Target, a predicted outer membrane protein from Acetobacteraceae: MQRRSIPLALAGAALVPVMAQAQGQSQGNSANTRAPGPGATPQAATPPANLAGTPPEQLAKMTHDAGAFSLATARMGVEKASNAEVKRFANFEVREQEGVAQAMKLAGHNFPEPQFGGQKYQTMQRLQSVSGEEFDRLFLQVQEQGHQELLNLTTAIAGSQAPVPDKITALLASDRIREHLIDIGTLQGRR

Starting antibody Fv and first reference, numbered sequentially along each chain: VH: EVKLEESGGGLVQPGGSMKLSCVASGFDFDDSFMNWVRQSPEKGLEWVAEILIFLTKGVTYYAESVKGRFTISSDKSKRSVYLQMNNLRAEDTGIYFCSLGFGGPDYWGQGTLVTVSS VL: QAVVTQESALTTSPGETVTLTCRSSTGAVTTKNFANWVQEKPDHLFTGLIGGTTNRFPGVPARFSGSLIGDKAALTITGAQTDDEAIYFCALVYKGQAVFGGGTKLTVL

Predicted complex (target, then binder):
Amino acid sequence: MQRRSIPLALAGAALVPVMAQAQGQSQGNSANTRAPGPGATPQAATPPANLAGTPPEQLAKMTHDAGAFSLATARMGVEKASNAEVKRFANFEVREQEGVAQAMKLAGHNFPEPQFGGQKYQTMQRLQSVSGEEFDRLFLQVQEQGHQELLNLTTAIAGSQAPVPDKITALLASDRIREHLIDIGTLQGRR
Amino acid sequence: EVKLEESGGGLVQPGGSMKLSCVASGFDFDDSFMNWVRQSPEKGLEWVAEILIFLTKGVTYYAESVKGRFTISSDKSKRSVYLQMNNLRAEDTGIYFCSLGFGGPDYWGQGTLVTVSS
Amino acid sequence: QAVVTQESALTTSPGETVTLTCRSSTGAVTTKNFANWVQEKPDHLFTGLIGGTTNRFPGVPARFSGSLIGDKAALTITGAQTDDEAIYFCALVYKGQAVFGGGTKLTVL
């Protein structure tokens, strides 16, 4: 028996049913074409150890699912963020994730929309239940963690045996993710 | 099987301090929401504090009645959640449960009794 | 702040359907209140039943179901059993924080 997670939120008859599917992916070396800057990419040339050996198709699936979660919460940010600059960030994140999803489709992937279970489902419930400054604060922390996950995944794809279109998508996405991590930090008051 | 085991309760004088512990197993602790909930004859069930362990920087929430006096924390390596209680009052008396999930509904420990008495 | 109100006690018989309700002082209960239902048996044995208004937790028997009925959250036990005798608490979420009702003592005769 797998560890108990939050009961899967059935999209029920009244909600859009989605299907969550997690896949592991092979890892590789970073394909960053410029010297890594300081900050969110500590030693960007090496993927995280927990992604070592993950097959590229599994990395693509994991990236798709993490991106879909970031997109879902960013759409909540567009609707609910109280700070104008947080709402602006949310709007950019929606466009970015939609663009990455389209790029992955052009690269030949056809992943189903994930169903969010466990802590992701409960995170969405809490984001729905809060407003104002509390929404903004929680939203930014959720986005920051999701961006770090996406950075790890896209770095692993770029350094892997993935097809060239995947590696190009991952390279460009990782650069945008690093910029977004700086933006999130600024919005949280860290500079 | 999810198991939550609280400890650290006992008798304490008003104004005193106490630290409760909850050791967890049987689920992905690092990817969880954990709570303290207390039960007393006067107020029934009362949510006390929550920690979103899945966020690496941690996000905590507190009931207004304990804010500033209680601190929830976790230690992922020990799969444990703590409640540091300072400046205790008689109305803090009750059975304290750790519980799993948003707002604490999923699984509950057996509880640890805290008595604040002069 | 918000007050969550439940029936203090209900009596049913084995095999019957019984519905417990959960009312909010702030207005109609909606899915944004994330109604939760928890069962308490003797010696403070708490078991989660329903989360997010309708979602049964793993291992919870199918006879337990959660819903919204009118302005209230509801827990329905279809075909009550004698070991369903317990205290049932609901909790509603307001601004990210759970508020518990006073509990309903269900007697199964």

All structures and binding effects here come from computation, not from measurement.

## Mutant 1

Evaluate VH G103A in CDR-H3: is the predicted binder better, worse or equivalent?

Result: Better. Neither glycine nor alanine makes lasting contact with the target here. Alanine restricts the backbone and may steady the neighbouring VH Phe102, which lies against target Gln122, Gln125 and Arg126. This mutant becomes the reference.

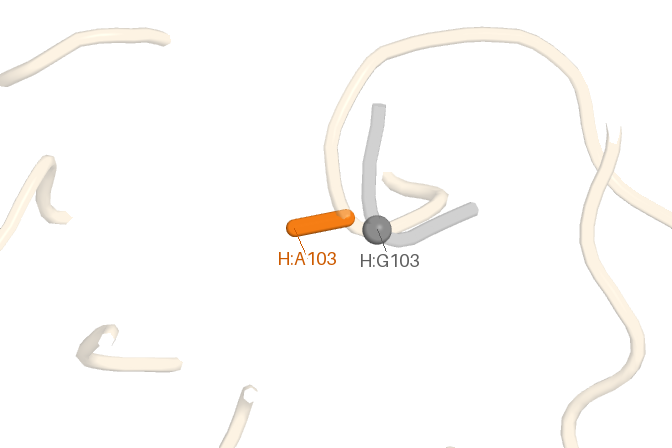
VH G103A, with no target residue near enough to draw; close-ups show old side chains in gray, new ones in orange and target residues in blue. Throughout, dashed lines are the polar contacts of just the one model drawn; the text goes by what most predictions agree on, which may be fewer bonds.

## Mutant 2

How would VH T56S in CDR-H2 change the modelled interaction?

Result: It likely wouldn't change it. The Thr56 backbone hydrogen-bonds to target Gln145, whereas serine only grazes that residue as the binder repositions. The bond appears dispensable. The reference stays.

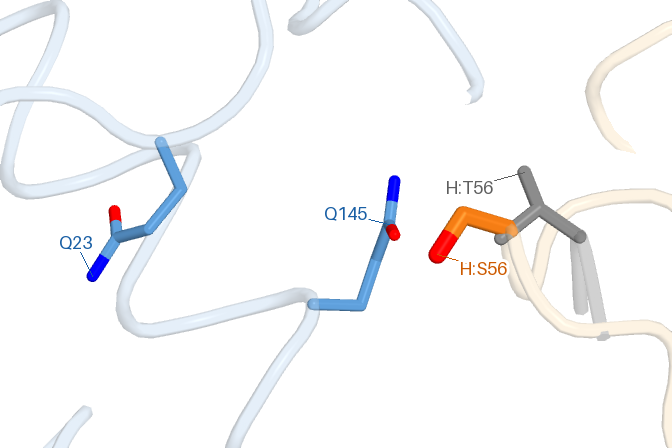
VH T56S with target Gln23 and Gln145.

## Mutant 3

Is it true that VH F102R in CDR-H3 would leave predicted binding unaffected?

Result: No, it would drop sharply. Phe102 rests against target Gln122, Gln125, Arg126 and Ser129, and its backbone hydrogen-bonds to Gln122. With arginine, no reliable binding arrangement emerges. A flexible positive side chain probably substitutes poorly for the flat ring, especially beside target Arg126. Phe102 stays.

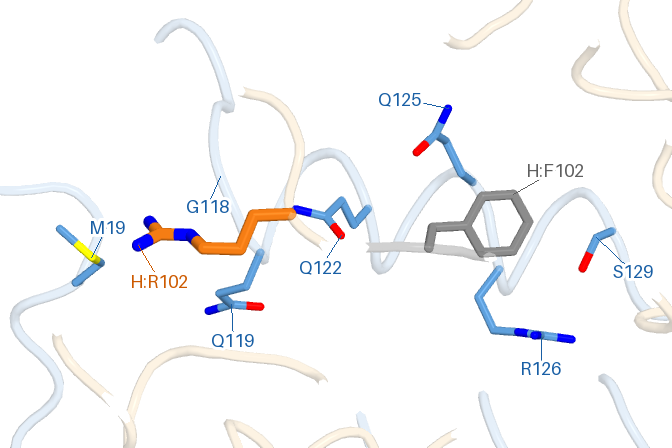
VH F102R overlaid on the reference pose, with target residues including Gln122, Gln125, Arg126 and Ser129.

## Mutant 4

Evaluate VH G58R in CDR-H2: is the predicted binder better, worse or equivalent?

Result: Much worse. Gly58 only brushes target Gln141, and arginine finds no stable partner. The binder moves: VH Phe54 trades target Gln119 and Thr123 for Gln141, and VH Asp31 stops packing against Gln119. The loop may need glycine's small size or backbone freedom, and Gly58 is retained.

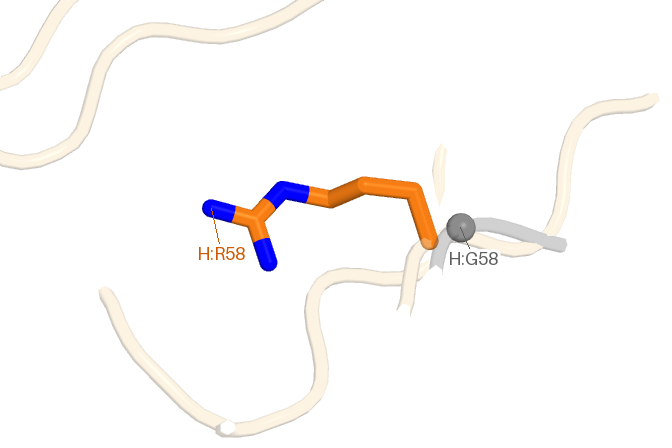
VH G58R, with no target residue within drawing range.

## Mutant 5

How would VH D106E in CDR-H3, together with VL V29L in CDR-L1, change the modelled interaction?

Result: It would strengthen it. Neither position holds the target in the reference or the mutant, and VL Phe34 loses its contact with target Ser129, so contacts do not explain the gain. Both substitutions lengthen a side chain while preserving its chemistry, but neither can be credited alone. Both enter the reference.

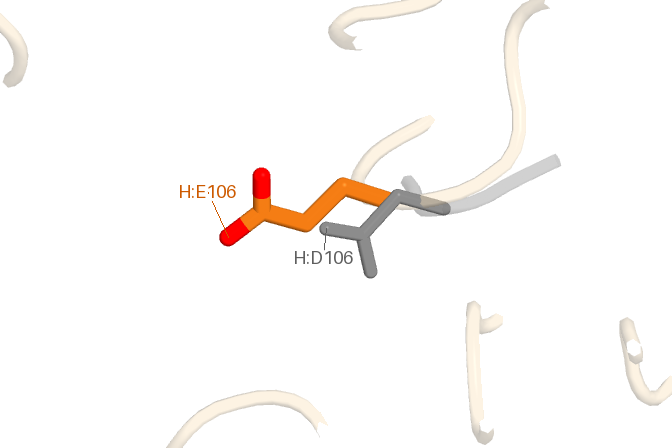
VH D106E, with no target residue near enough to show.

## Mutant 6

Is it true that VH I53Q in CDR-H2 would leave predicted binding unaffected?

Result: No, it would fall steeply. Neither residue engages the target, yet the binder shifts. VH Asp31 loses target Gln119 and VH Leu55 loses target Gln145, while VL Phe34 gains target Tyr121 and Met124. Hydrophobic isoleucine may brace CDR-H2 in a way polar glutamine cannot. Ile53 stays.

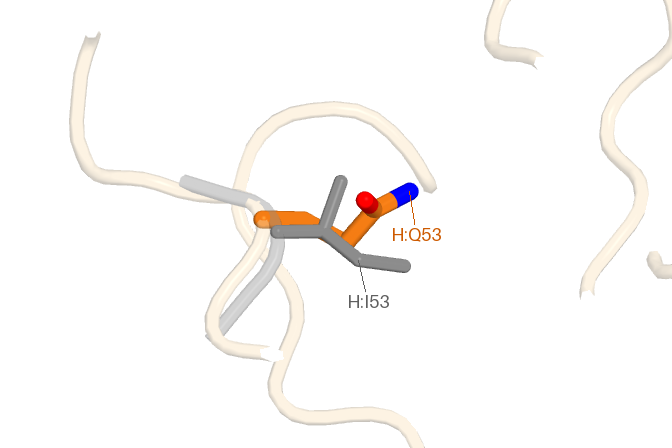
VH I53Q, with the reference overlaid on the mutant pose and no target residue in range.

## Mutant 7

Evaluate VL Q97T in CDR-L3: is the predicted binder better, worse or equivalent?

Result: Much worse. Position 97 has no lasting target contact either way. Elsewhere, VH Leu55 and Thr56 release target Gln145 and VH Val59 releases target Leu138, although VH Lys57 gains target Gln141 and Gln188. The effect seems indirect, perhaps acting through loop shape. The reference is unchanged.

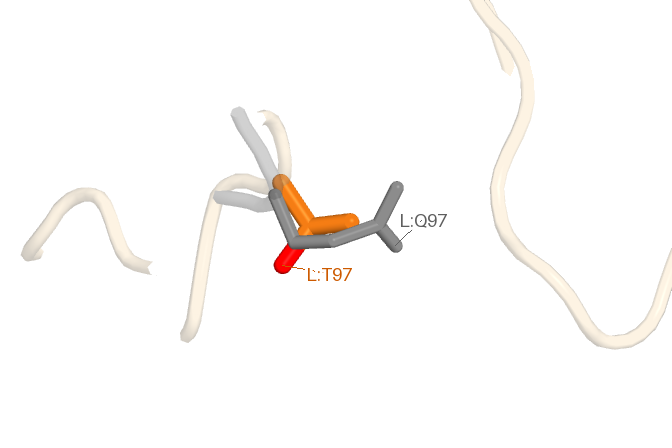
VL Q97T, with the reference laid onto the mutant pose and no target residue close enough to draw.

## Mutant 8

How would VH L55Q plus VH V59L, both in CDR-H2, change the modelled interaction?

Result: It would weaken it greatly. Leu55 sits against target Val142 and Gln145, and glutamine keeps neither contact. Leu59 retains valine's contact with target Leu138 and adds Gln141. The binder moves, taking VH Phe54 away from target Gln119 and Thr123. Lost hydrophobic packing at position 55 is a plausible cause, but the substitutions are not tested separately. Neither is kept.

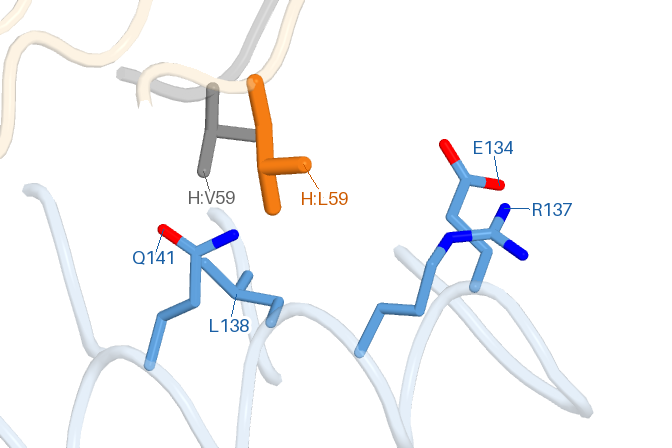
VH V59L with target Glu134, Arg137, Leu138 and Gln141.

## Mutant 9

Is it true that VH F33K in CDR-H1, with VL G52F in CDR-L2, would leave predicted binding unaffected?

Result: No, it would drop sharply. In the reference, VH Phe33 lies against target Gln119, Gln122 and Thr123, while VL Gly52 skims target Tyr121 and Gln125. The mutant has no dependable modelled placement. Replacing a packed ring with a charge, crowding the glycine site, or both could be responsible. Both substitutions are dropped.

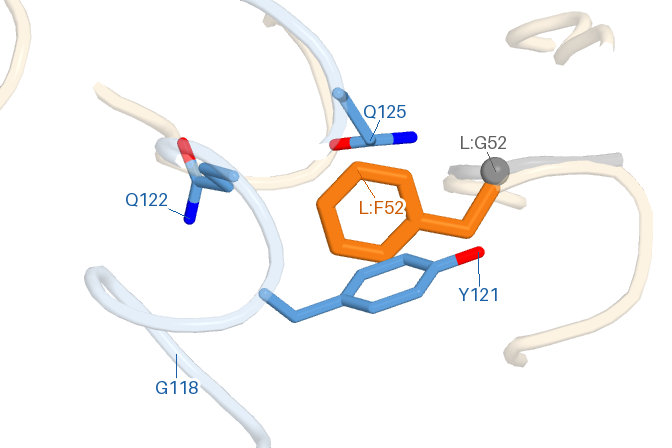
VL G52F overlaid on the reference pose, with target Gly118, Tyr121, Gln122 and Gln125.

## Mutant 10

Evaluate VL T54S in CDR-L2: is the predicted binder better, worse or equivalent?

Result: Much worse. Neither residue makes lasting target contact, but the binder resettles. VH Phe102 stops packing against target Gln122 and gains a backbone hydrogen bond to Gln125. The contacts leave unclear why removing a methyl group has this effect. Thr54 stays.

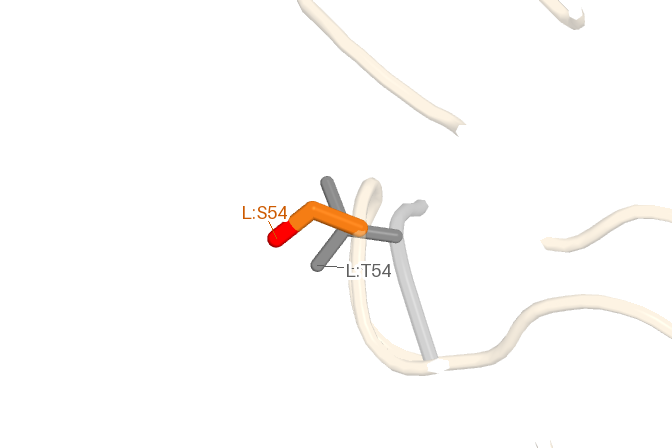
VL T54S, with no target residue near enough to appear.

## Mutant 11

How would VH D31N in CDR-H1 change the modelled interaction?

Result: It would weaken it substantially. Asp31 lies against target Gln119 and hydrogen-bonds to it, whereas asparagine merely grazes Gln119 and Gln145. The binder shifts, and VH Phe102 loses its packing with target Gln122. The charged carboxylate is probably the better acceptor for the Gln119 amide. Asp31 is retained.

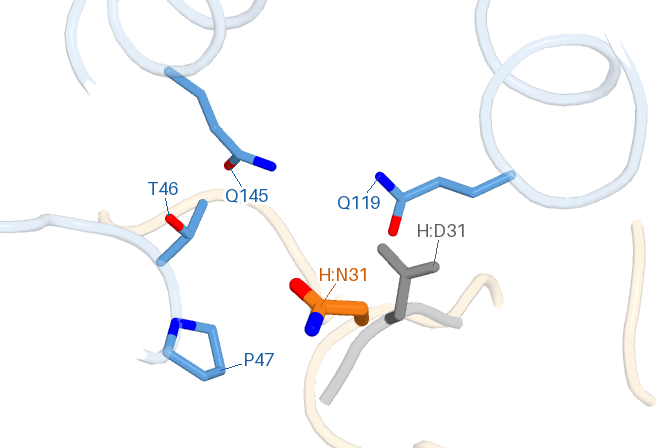
VH D31N with target Thr46, Pro47, Gln119 and Gln145.

## Mutant 12

Is it true that VH F54I in CDR-H2 would leave predicted binding unaffected?

Result: No, it would fall greatly. Isoleucine keeps the contact with target Gln119 and the backbone hydrogen bond to Gln145, but loses Thr123. As the binder moves, VH Asp31 loses its hydrogen bond to target Gln119 and VH Phe102 its packing with target Gln122. Hydrophobicity alone seems insufficient without the ring's breadth. Phe54 stays.

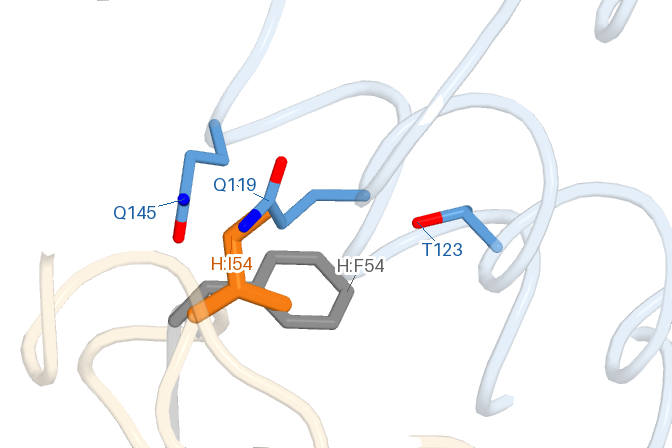
VH F54I with target Gln119, Thr123 and Gln145.

## Mutant 13

Evaluate VL F34T in CDR-L1 with VL N55D in CDR-L2: is the predicted binder better, worse or equivalent?

Result: Worse. Phe34 covers target Gln125 and Gln128, while threonine offers only a hydrogen bond to Gln125, and the binder repositions. Asp55 preserves asparagine's hydrogen bond to target Tyr121. Lost ring packing may be the cause, though the added charge cannot be excluded. Neither substitution is kept.

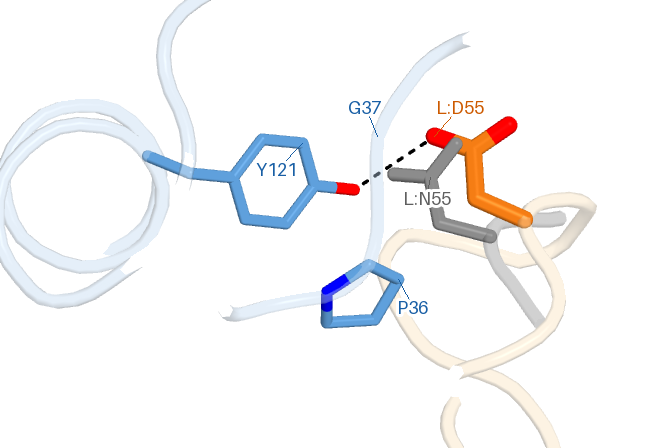
VL N55D, with the reference overlaid on the mutant pose, beside target Pro36, Gly37 and Tyr121.

## Mutant 14

How would VH P105A in CDR-H3 change the modelled interaction?

Result: It would strengthen it. Neither residue engages the target. The binder adjusts, giving up the VH Phe54 contact with target Thr123 and the VH Thr56 hydrogen bond to target Gln145. Contacts therefore do not explain the gain, though removing proline's constraint may let CDR-H3 settle better. This mutant becomes the reference.

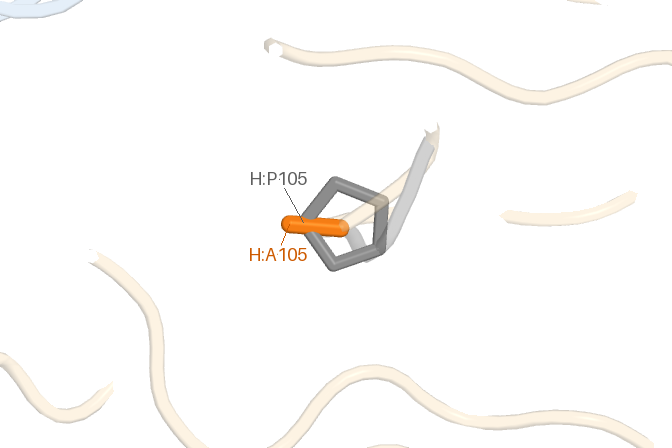
VH P105A, with the reference laid onto the mutant pose and no target residue in range.

## Mutant 15

Is it true that VL G96L in CDR-L3 would leave predicted binding unaffected?

Result: No, it would drop steeply. The Gly96 backbone hydrogen-bonds to target Arg126 and to the backbone of Ser129. Leucine loses these bonds and lies against target Val130 and Glu134 instead. The binder shifts, with VH Leu55 losing target Gln145 and VH Val59 losing target Leu138. A bulky side chain probably prevents the close approach glycine allows. Gly96 stays.

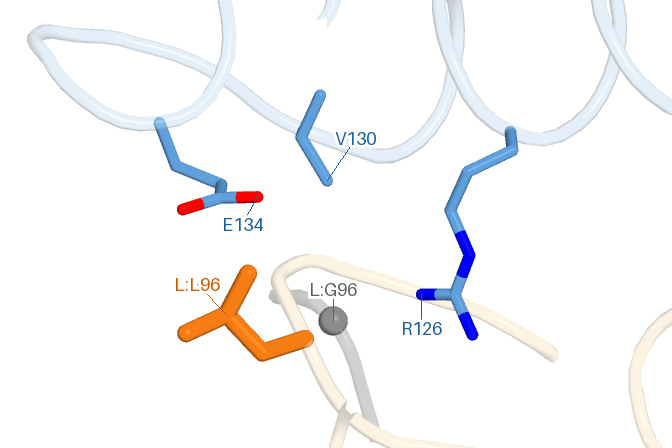
VL G96L, with the reference overlaid on the mutant pose, beside target Arg126, Val130 and Glu134.

## What the target wants

Mutant 14 is the best design overall, carrying VH G103A, P105A and D106E and VL V29L. Its interface is modelled with confidence, and its predicted binding is far better than the starting antibody's.

Final sequence: VH: EVKLEESGGGLVQPGGSMKLSCVASGFDFDDSFMNWVRQSPEKGLEWVAEILIFLTKGVTYYAESVKGRFTISSDKSKRSVYLQMNNLRAEDTGIYFCSLGFAGAEYWGQGTLVTVSS VL: QAVVTQESALTTSPGETVTLTCRSSTGALTTKNFANWVQEKPDHLFTGLIGGTTNRFPGVPARFSGSLIGDKAALTITGAQTDDEAIYFCALVYKGQAVFGGGTKLTVL

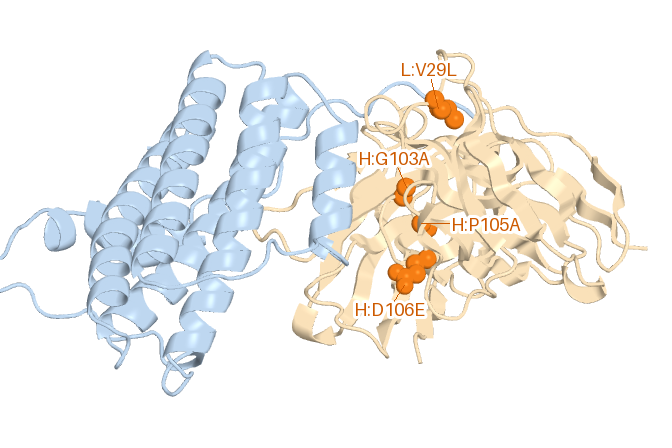
The whole final complex, with the target in pale blue, the binder in pale orange and side chains that differ from the start as orange spheres.

The predictions favor aromatic rings against the target's glutamine-rich helical surface: VH Phe102 at Gln122, Gln125 and Arg126, and VH Phe54 at Gln119. VH Phe33 at target Gln122 and Thr123, and VL Phe34 at target Gln125 and Gln128, fit this pattern but are changed only in double mutants. So are the aliphatic VH Leu55 and Val59, which cover target Leu138, Gln141, Val142 and Gln145.

Among polar contacts, the predictions favor aspartate at VH 31 for target Gln119, and glycine at VL 96 for backbone bonds to target Arg126 and Ser129. Salt bridges join VH Glu50, VH Lys57 and VL Lys32 to target Arg126, Glu144 and Glu79, respectively, and VH Tyr61 hydrogen-bonds to target Glu134, though no mutant tests these.

The predicted gains all come from modest substitutions at positions without lasting target contact, mostly in CDR-H3. Such positions are not automatically free to vary, since VH Ile53, VL Thr54 and VL Gln97 each fare far better than their replacements. The predictions also argue against trading interface rings for charged or smaller residues, and against adding bulk at VH Gly58 or VL Gly96.